# Side-chain replacements in a nanobody against an ASCH domain-containing protein

The target was an ASCH domain-containing protein from Bacteroidales.

Target sequence, possibly a single domain: MEKLVTIIDQLPLASRPYTAQDGTQKVFNSRGFILSDGIDEFYAEMTGDMAVAAGEYDTGVWHKVQGYMRQRSFQDKNGVTRYENQIFITKLI

Starting nanobody, numbered sequentially along the chain: QLQLVESGGGLVQAGGSMRLSCAASRNSNIYEMGWHRQAPGKQRELVAKIFSGRPSYADSVKGRFTISRDNTKNTVYLQMNSLKVEDTAVYYCAARVTGSPEDYWGQGTQVTVSS

Backbone model:
């Protein structure tokens, strides 16, 4: 998907360790954004090298966001499977 | 790692008011905060949440409860007015954090509304 947005808030880099399938310890990097299309505000997440390299975006102008929605699932404390849709940024111009 | 600590619960008469507070140990990367409650013998239910200054409420509390978040983003509040006996529950603070698939939860605070 592609949308024109303004940036309401750009959250700090978050880093979370994980074990890769080859047993190597790696770090999952992400950066959250609160975006507006002029009607609604929504959360979107930038990941990987793009999140690490991202500078500060100008909050006073419109940007073009490209990305996709992905459903995530996990089990809560009671063993119930929960589902959540997340928007991931592939490009922010 | 992120810790949430609720406070402000206790005993109150029906028709009364109470304000809950939830302090987060860190301010970074929290993009949504909210309150859930669990009454005896019931499942935990969403009461209110706040995202980017925009609150939303369960139907059962609309017009009676108000959620707000501190400008520093460290603390969320729940102002509860016109309390009813059915509002009796353990109230839990919850937060959503960038990069984490799971919500963070506090230990809960008991709210008891007597008639």
């Amino acid at each position: 998907m592609e949308k024109l947005v303004t940036i309401i808030d750009q959250l700090p880099l978050a880093s979370r360790p994980y074990t890769a399938q080859d047993g190597t310890q790696k770090v999952f990097n992400s950066r959250g954004f609160i975006l507006s299309d002029g009607i609604d505000e929504f959360y979107a997440e930038m990941t990987g090298d793009m999140a690490v390299a991202a500078g500060e975006y100008d909050t006073g102008v419109w940007h073009k966001v490209q990305g996709y929605m992905r459903q995530r699932s996990f089990q809560d404390k009671n063993g119930v499977t929960r589902y959540e849709n997340q928007i991931f940024i592939t490009k922010l111009i | 790692q992120l810790q949430l600590v609720e406070s402000g619960g206790g005993l109150v008469q029906a028709g009364g008011s109470m304000r809950l507070s939830c302090a987060a140990s860190r301010n970074s990367n929290i993009y949504e905060m909210g309150w859930h409650r669990q009454a005896p013998g019931k499942q935990r239910e969403l009461v209110a949440k706040i995202f980017s200054g925009r609150p939303s409420y369960a139907d059962s509390v609309k017009g009676r409860f108000t959620i707000s978040r501190d400008n520093t983003k460290n603390t969320v509040y729940l102002q509860m007015n016109s309390l009813k006996v059915e509002d009796t529950a353990v109230y839990y603070c919850a937060a959503r954090v960038t990069g984490s698939p799971e919500d963070y939860w506090g230990q809960g605070t008991q709210v008891t509304v007597s008639s």

All structures and effects described here were predicted by computation, and none was checked in the laboratory.

## Step 1. Positions 52 and 99

The binder received arginine in place of both Ser52 and Gly99. In CDR2, Ser52 had touched the target's Ile34 and hydrogen-bonded to Glu41, while in CDR3 the Gly99 backbone had bonded to target Arg16 and Glu45. The predicted effect was strongly negative. No reliable binding pose emerged, perhaps because long side chains crowded sites suited to small ones. The starting sequence remained the working design.

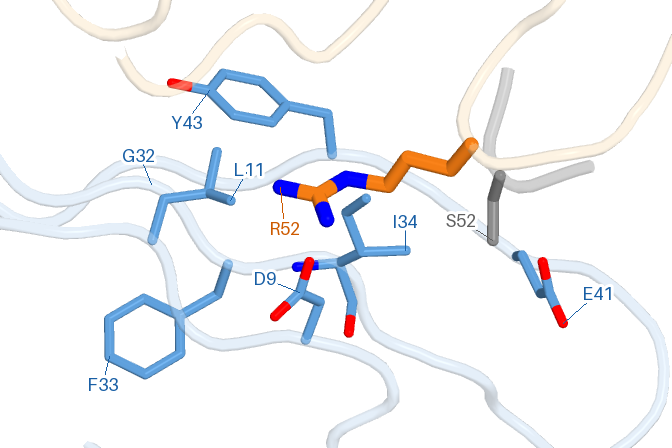
Arginine (orange) in place of Ser52 (gray), laid onto the earlier pose, with target residues including Ile34, Glu41 and Tyr43 in blue. Here and below, any dashes link polar atoms that lie close in one sampled model; the text counts only contacts that most of the models share.

## Step 2. Positions 52 and 99

Arginine in place of Gly99, the partner of target Arg16 and Glu45, was now paired with asparagine in place of Ser52, beside target Ile34 and Glu41. Again the predicted effect was strongly negative, and the binder could not be placed with confidence. The shared arginine was a plausible cause, although asparagine may have contributed.

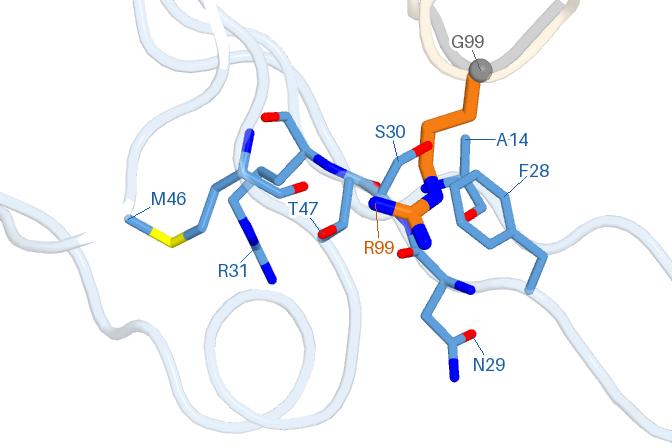
Arginine in place of Gly99, laid onto the earlier pose near target Phe28, Ser30 and Arg31.

## Step 3. Position 52

Lysine in place of Ser52 changed only the residue that met target Ile34 and Glu41. This had a negative predicted effect and left the pose uncertain. Although lysine could in principle pair with glutamate, a short hydroxyl side chain probably fitted this spot better than a long, charged one.

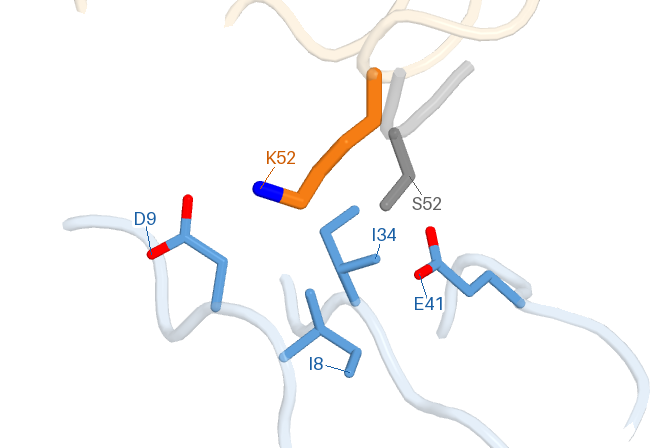
Lysine in place of Ser52, with target Ile8, Asp9, Ile34 and Glu41.

## Step 4. Positions 29 and 98

Aspartate in place of Asn29 accompanied tyrosine in place of Thr98. Asn29, in CDR1, had only grazed target Leu11 through Ala14, whereas Thr98 had rested against target Ser30, Arg31 and Glu45 and hydrogen-bonded to Tyr43. A large negative effect was predicted, with no dependable pose. The ring may have been too bulky for threonine's site, but the replacements were not separated.

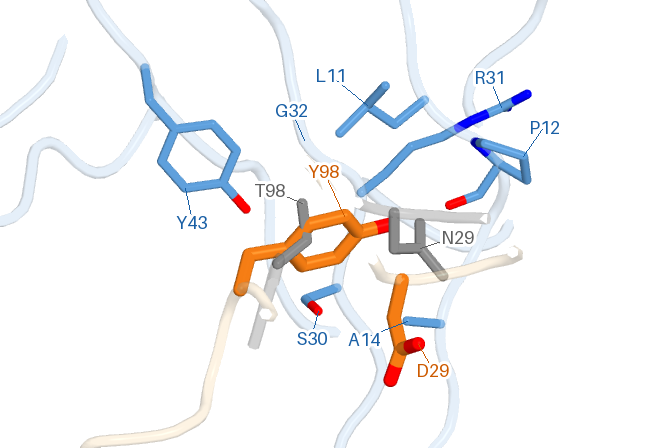
Tyrosine in place of Thr98 and aspartate in place of Asn29, near target Leu11, Ser30, Arg31 and Tyr43.

## Step 5. Positions 98 and 102

Tyrosine in place of Thr98, the hydrogen-bond partner of target Tyr43, was combined with glycine in place of Glu102, which had leaned on target Phe74. The predicted effect was strongly negative, and the complex was poorly defined. Tyrosine was common to this step and the previous one, which suggested, without proving, that it was responsible.

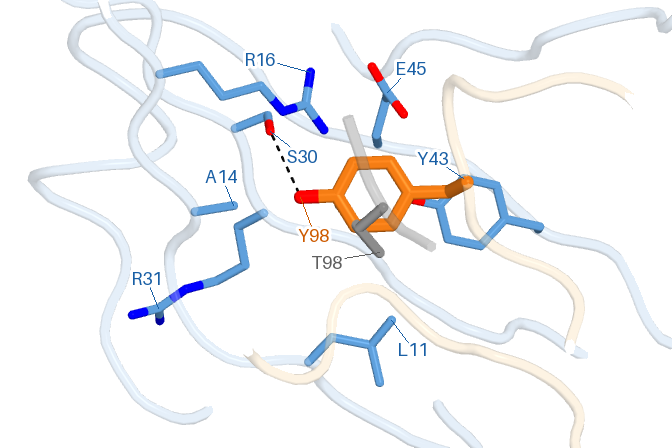
Tyrosine in place of Thr98, with target Ser30, Arg31, Tyr43 and Glu45.

## Step 6. Positions 31 and 100

This variant carried tryptophan in place of Tyr31 and leucine in place of Ser100. Tyr31, in CDR1, had lain against target Tyr43, and Ser100, in CDR3, had lacked a steady contact. The predicted effect was positive, and both replacements entered the working design.

Trp31 still met target Tyr43, and Leu100 reached target Arg16. The binder's Phe51 and Pro101 also gained contacts with target Ile34 and Phe74, respectively. Added nonpolar surface probably helped, though neither replacement could be credited from this step alone.

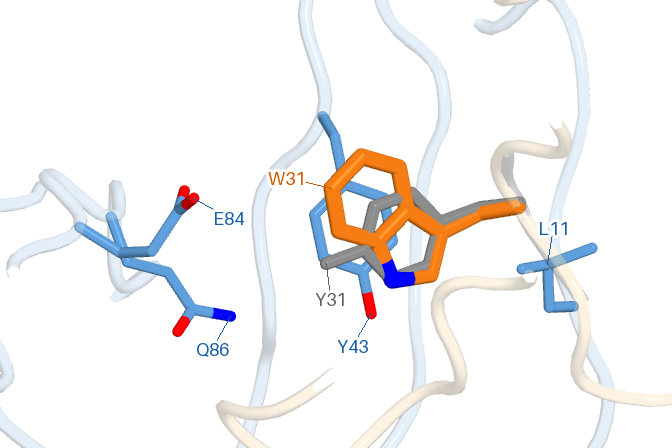
Tryptophan in place of Tyr31, with target Leu11, Tyr43, Glu84 and Gln86.

## Step 7. Positions 29 and 31

Aspartate in place of Asn29, at the edge of target Leu11 through Ala14, came with tyrosine in place of Trp31, which had touched target Tyr43. Together they had a negative predicted effect.

Tyr31 kept the aromatic contact, and Asp29 formed a salt bridge with target Arg16, but the binder's Arg26 now lay near that same positive charge. Repulsion, the change of ring, or both may have outweighed the new bridge.

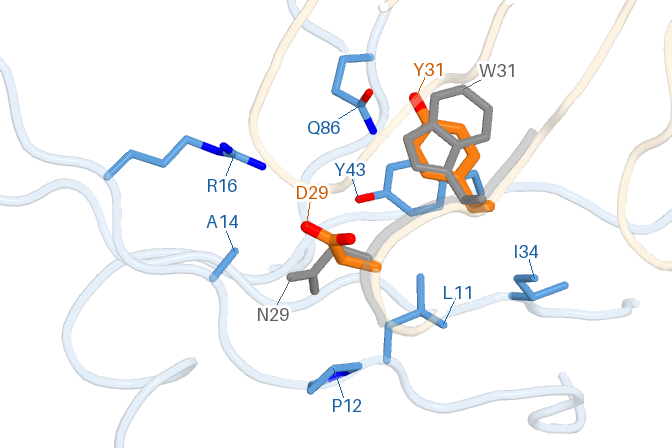
Tyrosine in place of Trp31 and aspartate in place of Asn29, near target Leu11, Arg16 and Tyr43.

## Step 8. Positions 29 and 101

The replacements were glycine in place of Asn29, which had skimmed target Leu11 through Ala14, and phenylalanine in place of Pro101, which had touched target Arg72 and Phe74. A positive effect was predicted, and both were carried forward.

Gly29 only brushed target Leu11 and Pro12, while Phe101 spread across target Tyr43, Glu45, Glu84, Gln86 and Phe88. In the binder's framework, Gln43 met target Asn78, and Arg44 touched target Lys77 and made a backbone hydrogen bond to Asn78. Glu102 lost its contact with target Phe74. The ring may have covered the target's strands more fully, although glycine's flexibility could also have mattered.

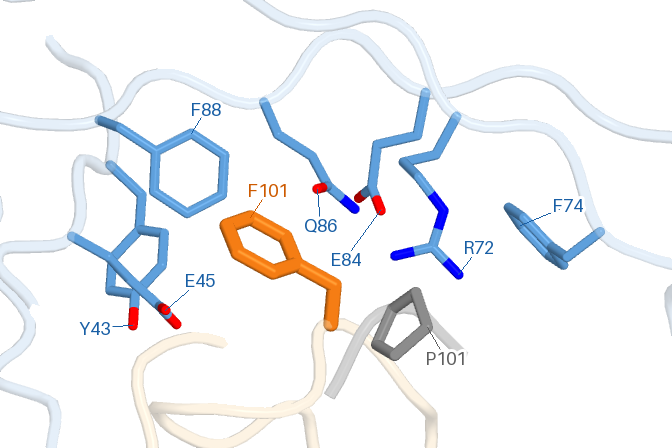
Phenylalanine in place of Pro101, with target Tyr43, Arg72, Phe74, Glu84 and Gln86.

## Step 9. Position 31

The only change was tyrosine in place of Trp31, which by now touched target Leu11 and Tyr43. Its predicted effect was negative. Tyr31 retained both neighbours, but Arg44 lost its hold on target Lys77 and Asn78, and Phe101 parted from target Tyr43. Tyrosine's polar hydroxyl may have suited this largely nonpolar patch poorly and shifted the binder.

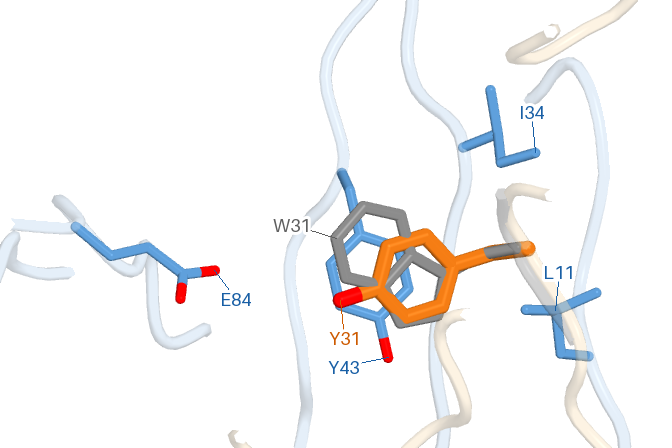
Tyrosine in place of Trp31, with target Leu11, Ile34, Tyr43 and Glu84.

## Step 10. Positions 30 and 51

Leucine in place of Ile30 was paired with tyrosine in place of Phe51. Ile30 had scarcely reached target Leu11, whereas Phe51, in CDR2, had nestled against target Ile34, Glu41, Phe42 and Tyr43. The predicted effect was strongly negative, with no convincing pose. Burying a hydroxyl at position 51 may have been costly, though leucine could also have disturbed CDR1.

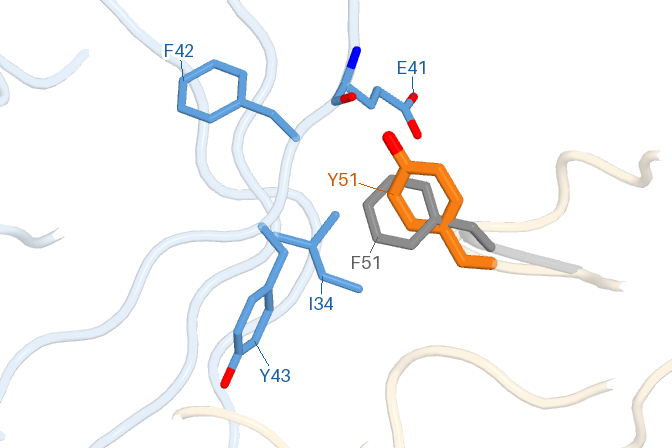
Tyrosine in place of Phe51, laid onto the earlier pose near target Ile34, Glu41, Phe42 and Tyr43.

## Step 11. Position 99

Arginine in place of Gly99, whose backbone bonded to target Glu45, was now tried alone. It produced a large negative predicted effect and an unresolved pose. Glycine probably allowed a close backbone approach that arginine obstructed, which could also account for steps 1 and 2.

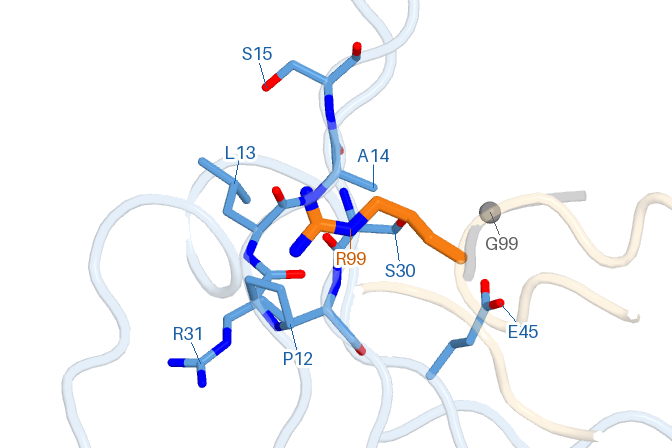
Arginine in place of Gly99, laid onto the earlier pose near target Ala14, Ser30 and Glu45.

## Step 12. Positions 52 and 98

Valine in place of Ser52 accompanied asparagine in place of Thr98. Ser52 had touched target Ile34 and bonded to Glu41, while Thr98 had touched target Ala14, Ser30 and Arg31 and bonded to Tyr43. The pair's predicted effect was strongly negative.

Val52 lay against target Ile34 and Glu41 without the hydrogen bond. Asn98 touched target Leu11 and Tyr43 but bonded instead to the Pro12 backbone, and Arg44 lost its bond to target Asn78. The new contacts apparently did not make up for the original hydrogen bonds.

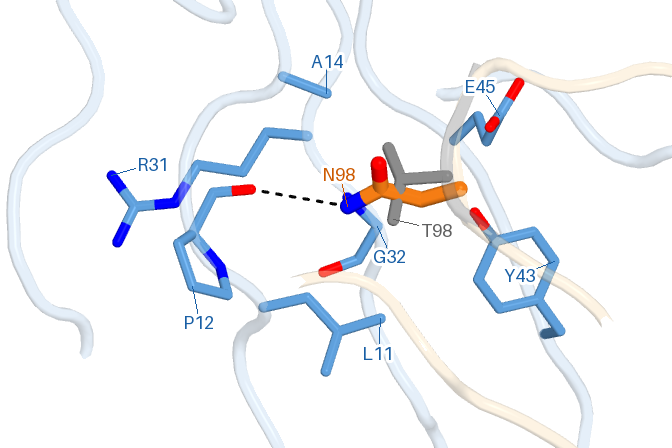
Asparagine in place of Thr98, with target Leu11, Pro12, Arg31 and Tyr43.

## Step 13. Positions 98 and 100

The binder took leucine in place of Thr98, which had bonded to target Tyr43, and aspartate in place of Leu100, then in light contact with target Glu45. A strongly negative effect was predicted, and no pose was trustworthy. Leucine lacked threonine's hydroxyl, and aspartate may have repelled Glu45, so either could have been responsible.

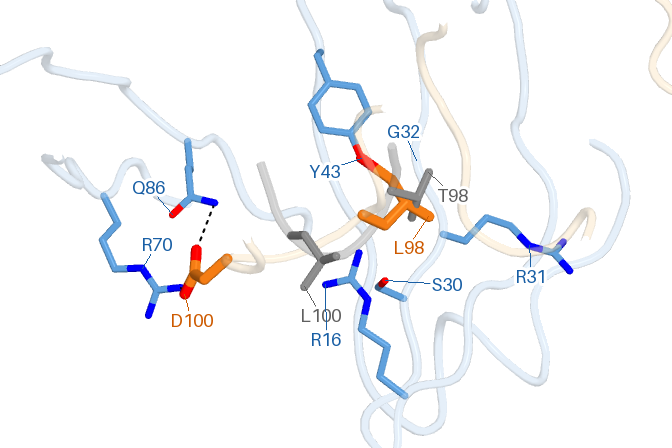
Leucine in place of Thr98 and aspartate in place of Leu100, near target Arg16, Ser30, Tyr43 and Arg70.

## Step 14. Position 31

Phenylalanine in place of Trp31 altered the ring facing target Leu11 and Tyr43. The predicted effect was essentially neutral, and the working design kept tryptophan. Phe31 touched Tyr43 but not Leu11. Since a smaller ring was tolerated, tyrosine's disadvantage in step 9 more likely came from its hydroxyl than its size.

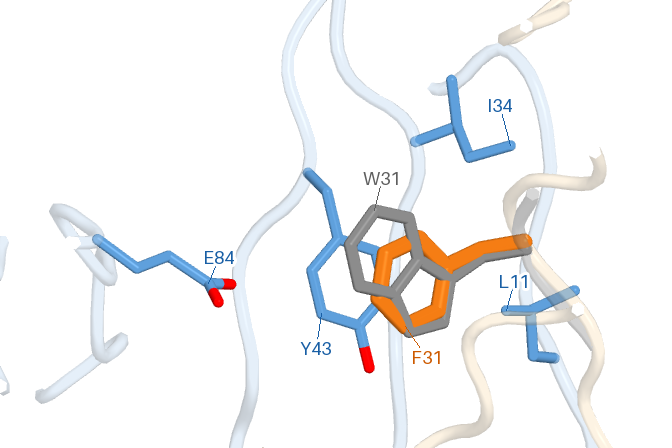
Phenylalanine in place of Trp31, with target Leu11, Ile34, Tyr43 and Glu84.

## Step 15. Positions 29 and 98

Serine in place of Gly29, on the fringe of target Leu11 and Pro12, came with isoleucine in place of Thr98, the partner of target Tyr43. The predicted effect was strongly negative, leaving the binder's placement uncertain. Isoleucine shares threonine's branching but is larger and lacks the hydroxyl, so branching alone seemed insufficient, although serine may have contributed.

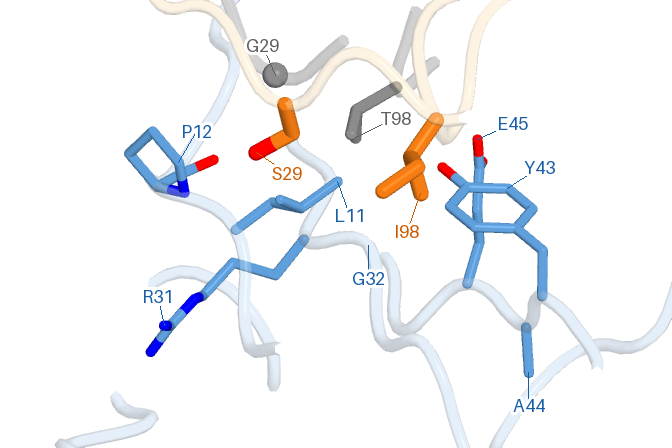
Isoleucine in place of Thr98 and serine in place of Gly29, laid onto the earlier pose near target Leu11, Arg31 and Tyr43.

## Step 16. Positions 51 and 54

Isoleucine was put in place of both Phe51 and Arg54. Phe51 had covered target Ile34 and Glu41 through Tyr43, and Arg54 had formed a salt bridge with Glu41. A large negative predicted effect followed, without a reliable pose. Losing the flat ring, the charge pair, or both probably undermined CDR2's fit.

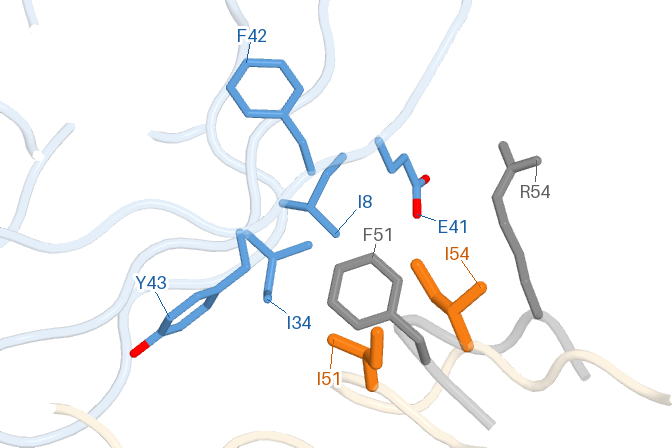
Isoleucine in place of Phe51 and Arg54, with target Ile34, Glu41, Phe42 and Tyr43.

## Step 17. Positions 51 and 101

Arginine in place of both Phe51 and Phe101 changed rings that had touched target Tyr43 and its neighbours on the strands. The predicted effect was strongly negative, and no clear binding arrangement was found. Despite nearby target glutamates, flexible charged chains appeared to be poor substitutes for aromatic packing at one or both sites.

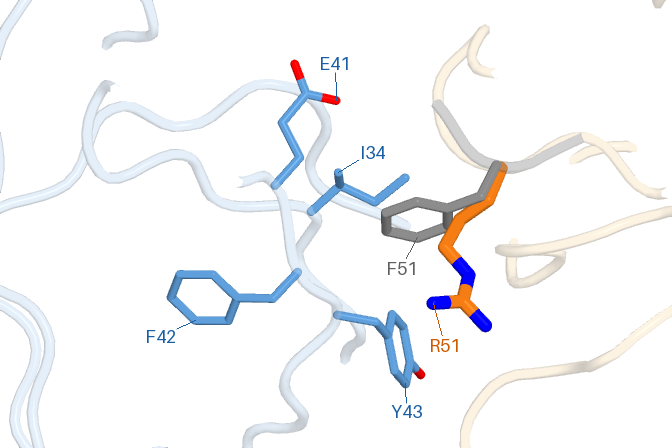
Arginine in place of Phe51, laid onto the earlier pose near target Ile34, Glu41, Phe42 and Tyr43.

## Step 18. Position 102

Glycine in place of Glu102 removed a side chain that no longer had a steady target contact. The predicted effect was positive, and the replacement joined the working design.

Gly102 made no steady contact either, but neighbouring Phe101 gained target Arg72 while leaving Tyr43, Glu45 and Phe88. These contacts did not explain the gain; greater loop freedom or the removal of a negative charge may have helped.

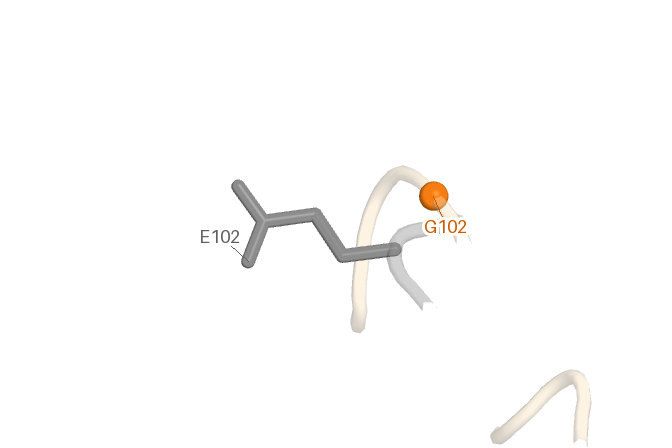
Glycine in place of Glu102, with no target residue close enough to be drawn.

## What the predictions favored

The best design carried Gly29, Trp31, Leu100, Phe101 and Gly102. Relative to the start, their combined predicted effect was strongly positive, and the interface was modelled with moderate confidence.

Final sequence: QLQLVESGGGLVQAGGSMRLSCAASRNSGIWEMGWHRQAPGKQRELVAKIFSGRPSYADSVKGRFTISRDNTKNTVYLQMNSLKVEDTAVYYCAARVTGLFGDYWGQGTQVTVSS

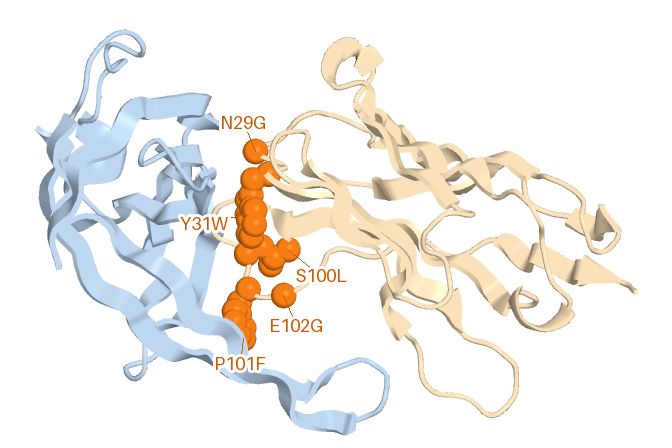
The whole final complex, with the target pale blue, the binder pale orange and side chains that differ from the start as orange spheres.

The predictions favored aromatic binder side chains against the target's strands: tryptophan or phenylalanine at 31 beside Tyr43, phenylalanine at 51 over Ile34 and Glu41 through Tyr43, and phenylalanine at 101 against Arg72, Phe74, Glu84 and Gln86. Small residues supplied close hydrogen bonds, from Ser52 to target Glu41, Thr98 to target Tyr43 and Arg16, and the Gly99 backbone to target Glu45. Arg54 and Arg96 formed salt bridges with target Glu41 and Glu84, respectively, although Arg96 was never varied. Leu100 rested on target Arg16, the framework met the target loop at Lys77 and Asn78, and glycine was preferred to glutamate at binder position 102.

The clearest things to avoid in the binder were tyrosine at 31, lysine at 52 and especially arginine at 99, each predicted to be unfavorable on its own. Every variant that replaced Phe51 or Thr98 also fared much worse, always alongside another replacement, so the predictions favored keeping both.